The target is the archaeal small ribosomal subunit protein uS17.

Target sequence: MTKNIGLDVKAPDKECNDVNCPFHGNLPVRGQVFTGLVISNKMSATVVVKRTFEKLVTKYERYQKRQSKLHAHNPSCIDAKEGDIVKVAECRPLSKTKTFVVVEVV

Starting nanobody, numbered sequentially along the chain: QVQLQESGGGLVQAGGSLRLSCAASGSTDSIHNIDWDRQAPGKQRELVATIFKYGKINYADSVKGRFTISRDNAKNTVYLQMNSLKPEDTAVYYCNADKKYSDDYFEGYWGQGTQVTVSS

The predicted pose of the binder on its target:
């Protein structure tokens, strides 16, 4: 029922009927997982996730302080909430701005 | 449009305590959340704690039970009380705020950072 998605994450205890769930539907995910903070879950089946990783910028190196926000699909079996720390994985575009899916609430 | 100023960093022995402050000024009405992040040299930035406008709080596992985030709305200031400090806590600590424009659009603002150094 709950698939092994090939990532080192804890699968959800609940089940769902979401075709875009990597555990219970038909949504392949890539192997790289990002960690972030859910800052909004007001949208249907979607969370806004704040990623805190930074890269050094150019050879004149200034520490880049900005953080990117991304939209991730929120399967109902995971049901991430505002304030949760989550792991997200890249997937095929589910919409123009949604190319990630939540795979674990940490 | 939002300015953040960190203070309270310094040098402290392991086991000691510090209290960081993040004073917000400018157009603060739409601030949705204020976070403390930290970054040690050569390491990735790490989320430490978050306080949301309506009071929900989150902590990184590495600081749970030792750090406390709080807010004084009268002063537009968020605090990070850091107890039982370890050498691993040595980093530049940044406060940052997300201003909400809509349910799916937020704009971030950062302070300059304050150095915390924990000696063994």

All structures and changes in binding described here were computed, not measured.

## Trial 1: D35G+F52H

In the starting design, Asp35 of CDR1 formed a salt bridge with the target's Lys50, while Phe52 of CDR2 lay against its Ile39, Glu82 and Gly83. Replacing both was predicted to destabilize the complex greatly, and no reliable pose emerged. Losing the charge pair, making the ring more polar, or both could have been responsible.

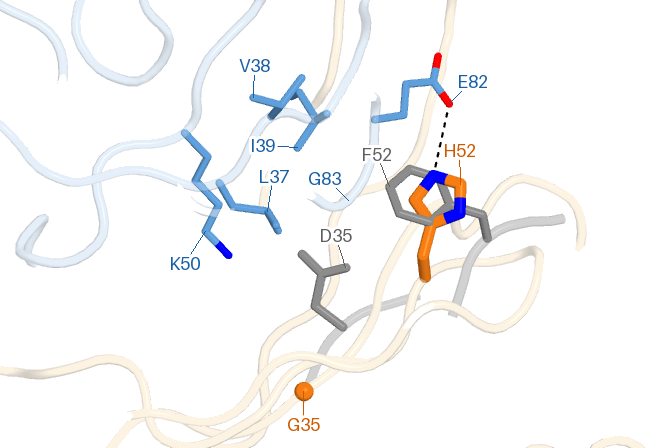
D35G+F52H near target Ile39, Lys50 and Glu82, with old side chains gray, new ones orange and target residues blue. These views use one predicted model apiece and draw its polar contacts as dashes; some don't hold up in repeat predictions, and the text doesn't count them.

## Trial 2: D98R+G108T

In CDR3, Asp98 made salt bridges to the target's Lys50 and Lys69, and Gly108 grazed Lys69. A large destabilization was predicted, with no dependable binding geometry. Arginine probably met repulsion from the two lysines, though the threonine may also have contributed.

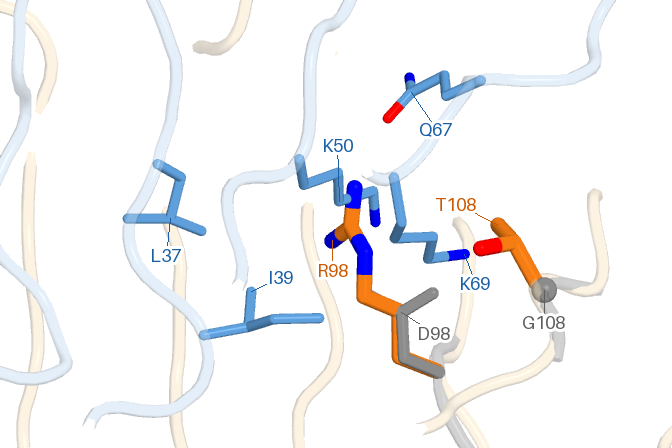
D98R+G108T laid onto the earlier pose, near target Lys50 and Lys69.

## Trial 3: N33G

Asn33 of CDR1 only brushed the target's Ile39 and Lys50. Its replacement was predicted to destabilize the complex. Gly33 held no steady contact, and the binder's Lys100 came near the like-charged target Lys42. Glycine may have loosened the loop.

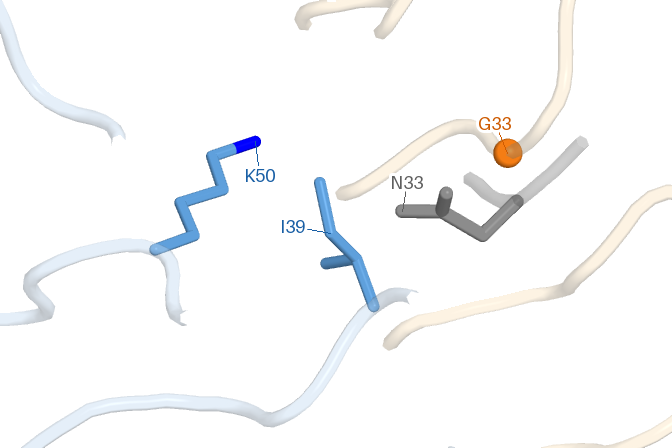
N33G beside target Ile39 and Lys50.

## Trial 4: Y101L+D104K

In CDR3, Tyr101 had no persistent partner, whereas Asp104 rested on the target's Met43 and His71 and hydrogen-bonded to the latter through the backbone. The pair was predicted to stabilize the complex and became the working design.

Lys104 kept those contacts and added packing and a hydrogen bond with target Thr97, plausibly through its longer reach. Leu101 made no steady contact, and the binder's Lys100 approached target Lys42. This trial alone could not divide the credit.

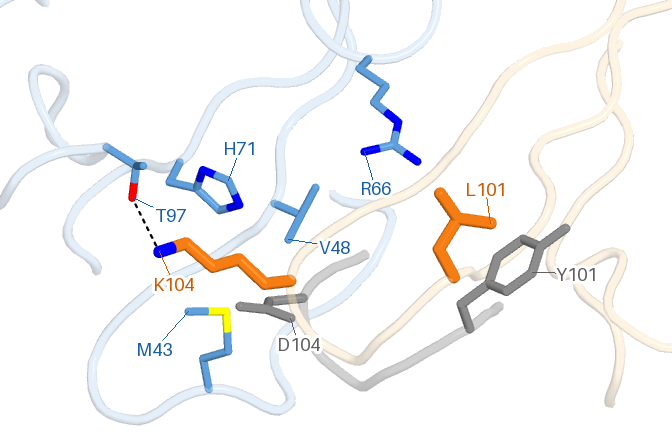
Y101L+D104K with target Met43, His71 and Thr97.

## Trial 5: F52V+G108D

Phe52 covered the target's Ile39, Glu82 and Gly83, and Gly108 lightly touched its Lys65 and Lys69. These substitutions were predicted to destabilize the complex severely, leaving its pose uncertain. Valine may have been too short to replace the ring, or position 108 may have needed glycine's flexibility.

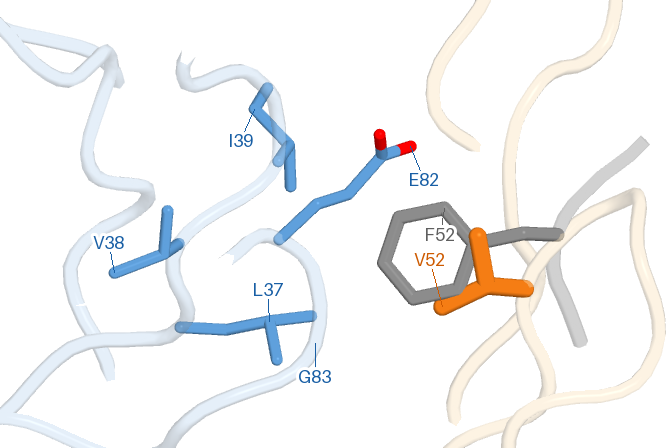
F52V facing target Ile39, Glu82 and Gly83.

## Trial 6: K100L

Lys100 of CDR3 sat close to the target's Lys42, a potentially repulsive pairing. Leucine here was predicted to destabilize the complex. It found no lasting partner, and the binder's Lys104 lost its hold on target Thr97. A shift in the loop may have outweighed any relief of repulsion.

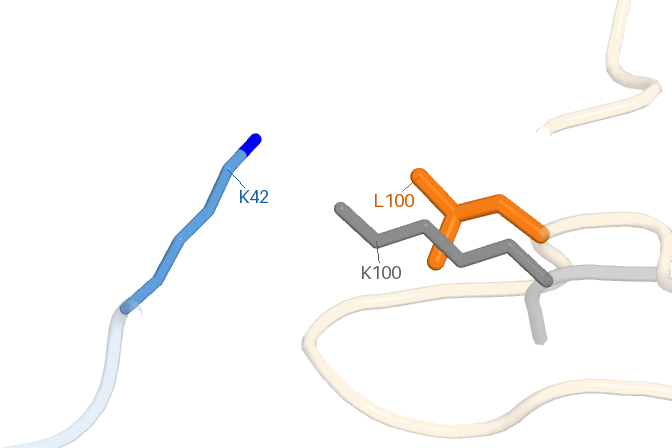
K100L near target Lys42.

## Trial 7: D35R

This substitution reversed the charge of Asp35, the salt-bridge partner of target Lys50. The predicted destabilization was large, and the nanobody could not be placed with confidence. Because nothing else changed, the result suggested that this position needed to complement the lysine, although arginine's bulk may also have mattered.

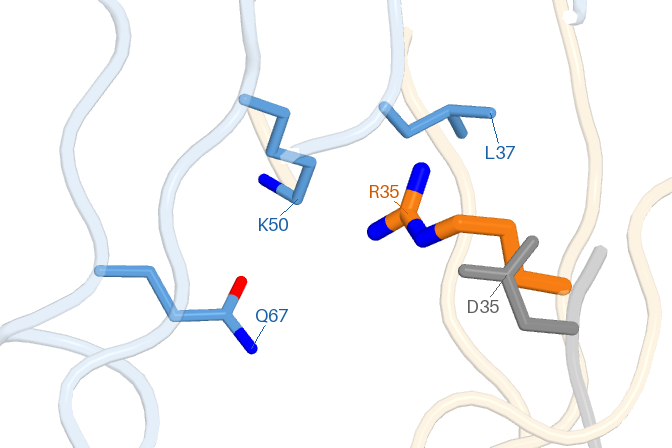
D35R with target Leu37, Lys50 and Gln67.

## Trial 8: N33L+F52I

Asn33 lay at the margin of the target's Ile39 and Lys50, while Phe52 spanned its Ile39, Glu82 and Gly83. Together the substitutions were predicted to destabilize the complex strongly. Leu33 packed against Ile39 and the binder's Lys56 against Gly83, but Ile52 retained only Glu82. A branched chain may have been a poor substitute for the flat ring, though Leu33 could share the blame.

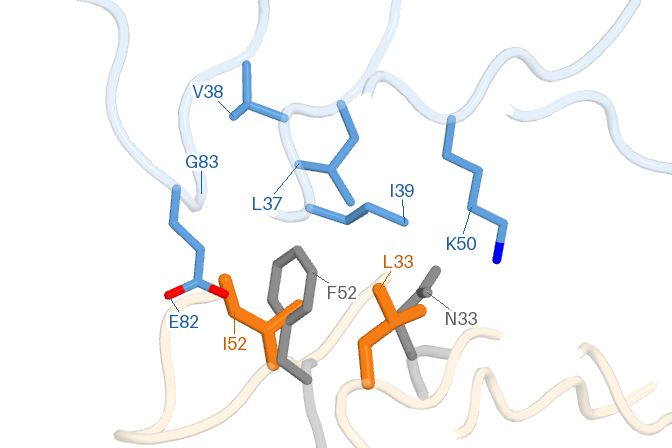
N33L+F52I with target Ile39, Lys50, Glu82 and Gly83.

## Trial 9: K104N+F106E

Lys104 engaged the target's Met43, His71 and Thr97, and nearby Phe106 lay over its Ile39, Ser40 and Val48. A major destabilization was predicted, without a trustworthy pose. Glutamate likely brought a charge onto a largely nonpolar strand surface, while asparagine shortened the reach of position 104.

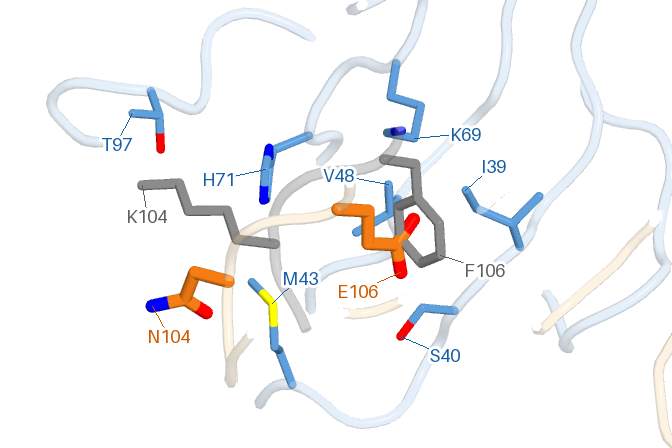
K104N+F106E with target Ile39, Val48, His71 and Thr97.

## Trial 10: F52Y+F106L

The two phenylalanines shared the target's Ile39, with Phe52 also touching Glu82 and Gly83, and Phe106 touching Ser40 and Val48. The exchanges were predicted to destabilize the complex greatly, and no convincing pose remained. Both were chemically conservative, so the fit may have been too exact for an added hydroxyl, a lost ring, or both.

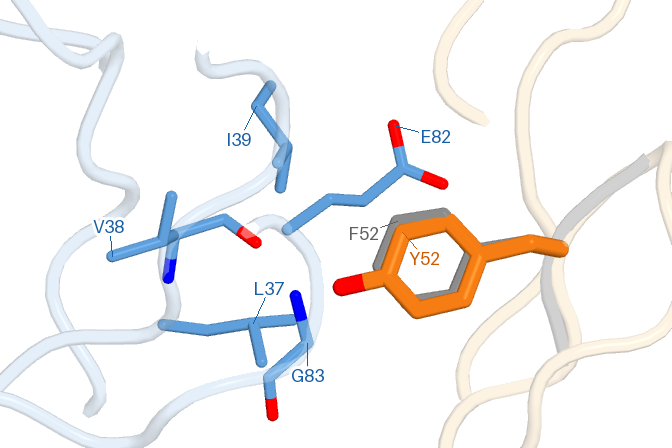
F52Y laid onto the earlier pose, near target Ile39, Glu82 and Gly83.

## Trial 11: D35G+F52A

These substitutions trimmed away Asp35's salt bridge to target Lys50 and Phe52's ring over target Ile39, Glu82 and Gly83. Modelling predicted a severe destabilization and gave no reliable arrangement. The small replacements could presumably supply neither the charge nor the packing surface.

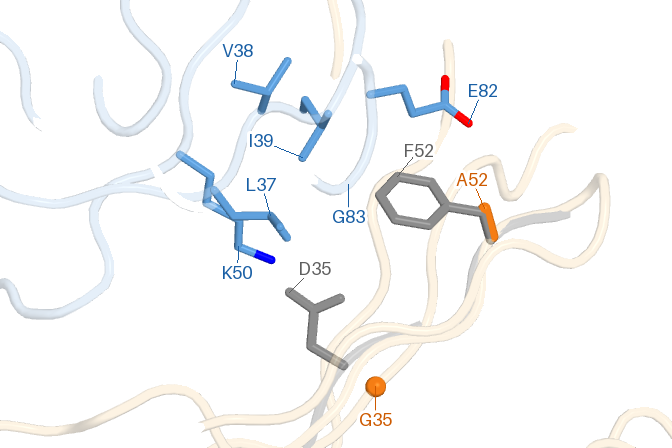
D35G+F52A laid onto the earlier pose, near target Ile39, Lys50 and Glu82.

## Trial 12: Y54S

Tyr54 of CDR2 had no steady contact with the target. Serine was predicted to stabilize the complex and entered the working design. It hydrogen-bonded to target Glu82, although the binder's Asn58 lost its packing on target Ile85. The short side chain probably placed a hydroxyl where tyrosine's could not sit.

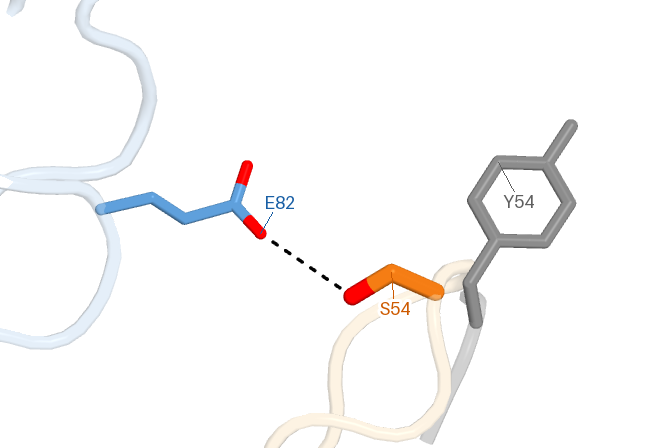
Y54S beside target Glu82.

## Trial 13: K104D

This reversion replaced the lysine touching target Met43, His71 and Thr97, while leaving the binder's Leu101 in place. It was predicted to destabilize the complex. Asp104 kept Met43 and His71 but lost Thr97, and the binder's Asn58 regained target Ile85. The comparison isolated a benefit of lysine, most likely its reach to Thr97.

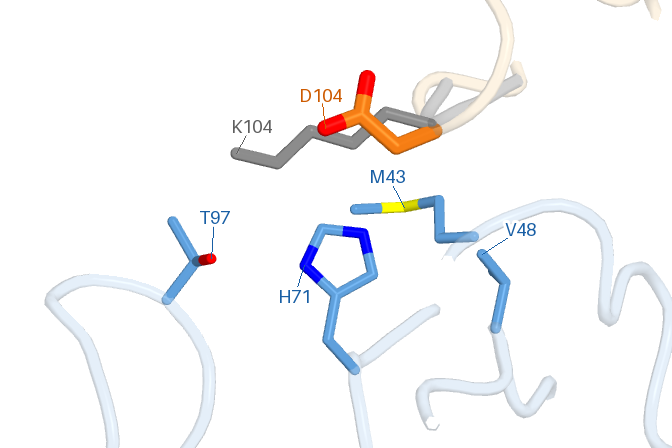
K104D with target Met43, His71 and Thr97.

## Trial 14: F52M+D103T

Phe52 now touched the target's Leu37 as well as Ile39, Glu82 and Gly83. Asp103 of CDR3 skimmed target Ser40, Lys42, Met43 and Val48. The combination was predicted to destabilize the complex considerably.

Met52 kept all but Leu37, Thr103 packed on Met43, and the binder's Lys56 paired with target Asp84. However, hydrogen bonds from the binder's His32 and Ser54 to Glu82, and from Lys104 to Thr97, disappeared. Either substitution may have unsettled its neighbours.

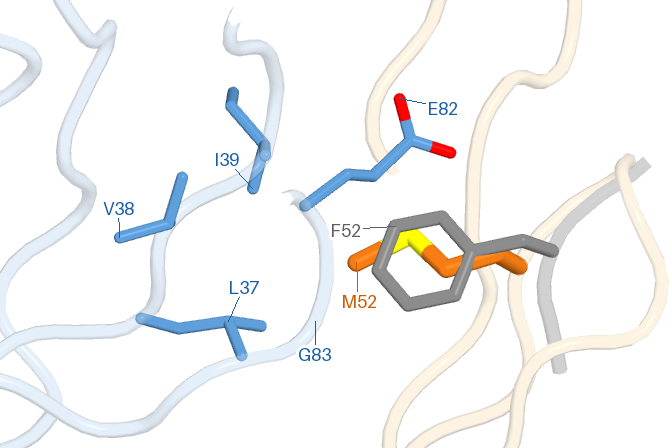
F52M facing target Leu37, Ile39, Glu82 and Gly83.

## Trial 15: D98N

Asp98 packed against and formed salt bridges with the target's Lys50 and Lys69. Its neutral counterpart was predicted to destabilize the complex. Asn98 kept only a hydrogen bond to Lys69, and the binder's Ser54 lost target Glu82. Framework residues Asp37 and Trp110 engaged Lys50, but apparently could not make up for the missing charge.

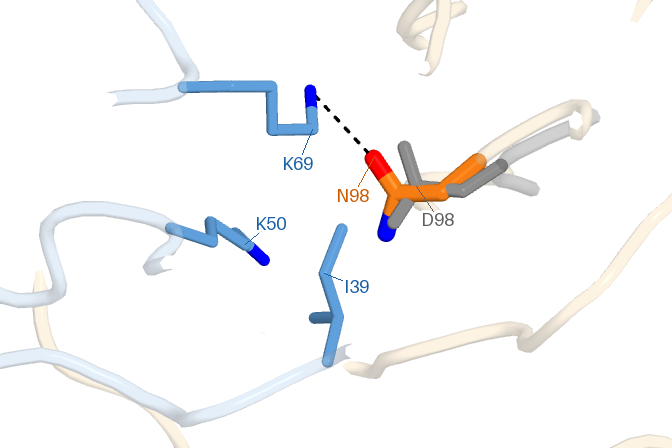
D98N with target Lys50 and Lys69.

## Trial 16: D98M

Here a nonpolar chain replaced the aspartate that bridged target Lys50 and Lys69. The predicted destabilization was large. Met98 packed on target Ile39 and Lys69, while the binder's Asp37 paired with Lys50, its Gln44 touched target Phe53, and its Ser54 again lost Glu82. Aspartate, asparagine and methionine thus fared in descending order, consistent with a site preferring negative charge, then hydrogen bonding, over packing alone.

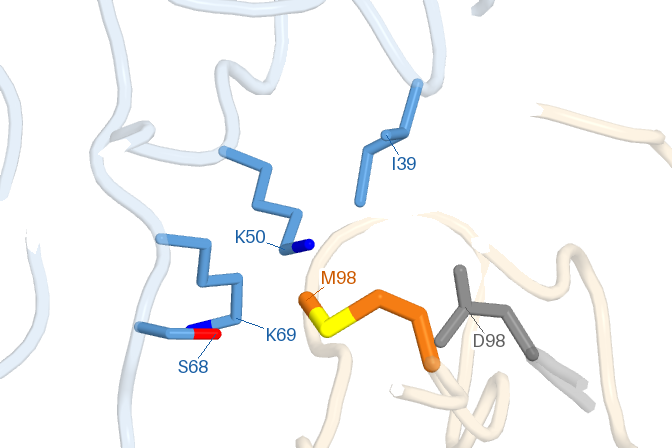
D98M with target Ile39, Lys50 and Lys69.

## Trial 17: N96Q

Asn96 of CDR3 hydrogen-bonded to the target's Lys50. Lengthening it by one methylene was predicted to stabilize the complex, and the working design took on the substitution.

Gln96 kept the bond, while the binder's Asp98 stopped packing on Lys50. In the framework, Gln44 packed on target Glu54, and Arg45 and Leu47 formed backbone-to-backbone hydrogen bonds with target Glu54 and Thr52, respectively. The longer amide may have let the framework settle against this target loop.

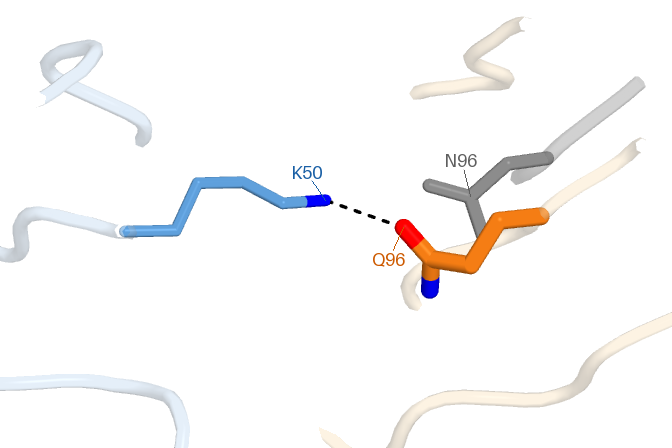
N96Q beside target Lys50.

## Trial 18: K104G

Glycine replaced the lysine that lay along target Met43, His71 and Thr97. This was predicted to destabilize the complex sharply. Gly104 held no steady contact, not even the backbone bond to His71. The binder's Tyr105 moved onto His71, its Asp103 left target Lys42, and its Gln44 shifted from target Glu54 to Phe53. Since aspartate had preserved the backbone bond, a side chain probably helped hold the loop in place.

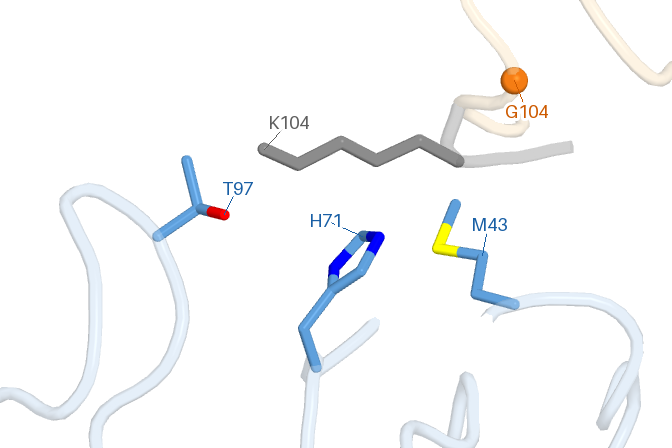
K104G with target Met43, His71 and Thr97.

## Trial 19: N33H

Asn33 made only glancing contact with the target's Ile39 and Lys50. Histidine was predicted to destabilize the complex. It packed on Ile39 and hydrogen-bonded to Lys50, but the binder's His32 lost its hydrogen bond to the Ile39 backbone. As glycine had also fared worse, asparagine may have served mainly to maintain the shape of CDR1.

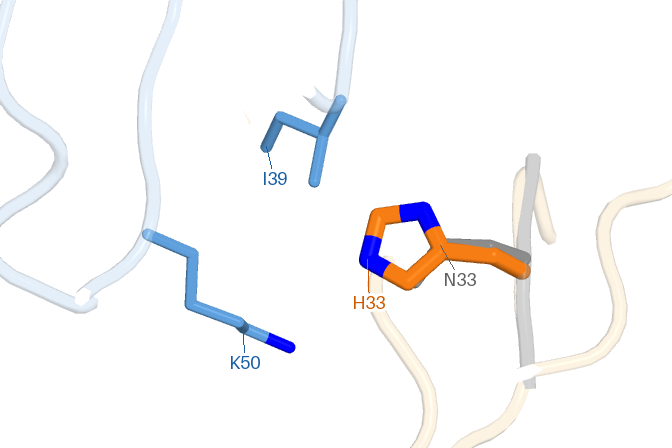
N33H with target Ile39 and Lys50.

## The final design

The best design carried Y54S+N96Q+Y101L+D104K. Relative to the start, these substitutions were predicted to stabilize the complex greatly, and the interface was modelled with confidence.

Final sequence: QVQLQESGGGLVQAGGSLRLSCAASGSTDSIHNIDWDRQAPGKQRELVATIFKSGKINYADSVKGRFTISRDNAKNTVYLQMNSLKPEDTAVYYCQADKKLSDKYFEGYWGQGTQVTVSS

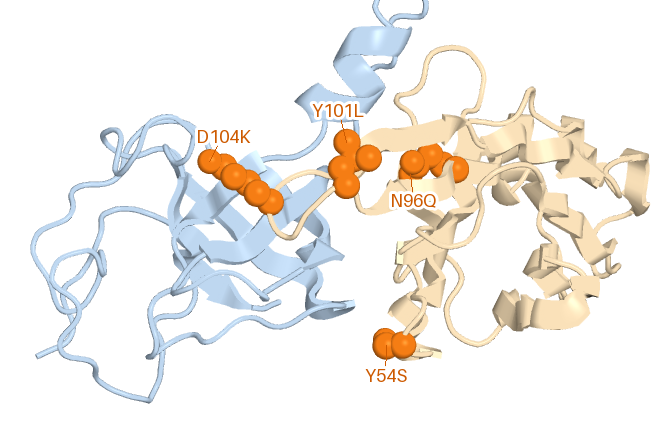
The final complex, with the target pale blue, the binder pale orange and side chains differing from the start as orange spheres.

## What the target wants

The predictions favored acidic and polar partners for the target's lysines: Asp35 and Gln96 at Lys50, and Asp98 between Lys50 and Lys69. On the target's nonpolar strand surface they favored Phe52 over Leu37 and Ile39, and Phe106 over Ile39 and Val48. Every variant lacking either ring fared far worse, although each carried a second substitution.

Around this core, they favored a small hydrogen-bonding Ser54 at target Glu82, a long Lys104 reaching target Thr97, and framework backbone bonds to target Thr52 and Glu54. Leu101 was carried along without evidence of a benefit of its own.

The changes to avoid, by these predictions, were reversing the charge at binder position 35, removing it at 98, shortening Lys104, and replacing Asn33 or Lys100 merely because their contacts looked weak or unfavorable. New contacts at a substituted residue often came with losses elsewhere, so each substitution had to be judged across the whole interface.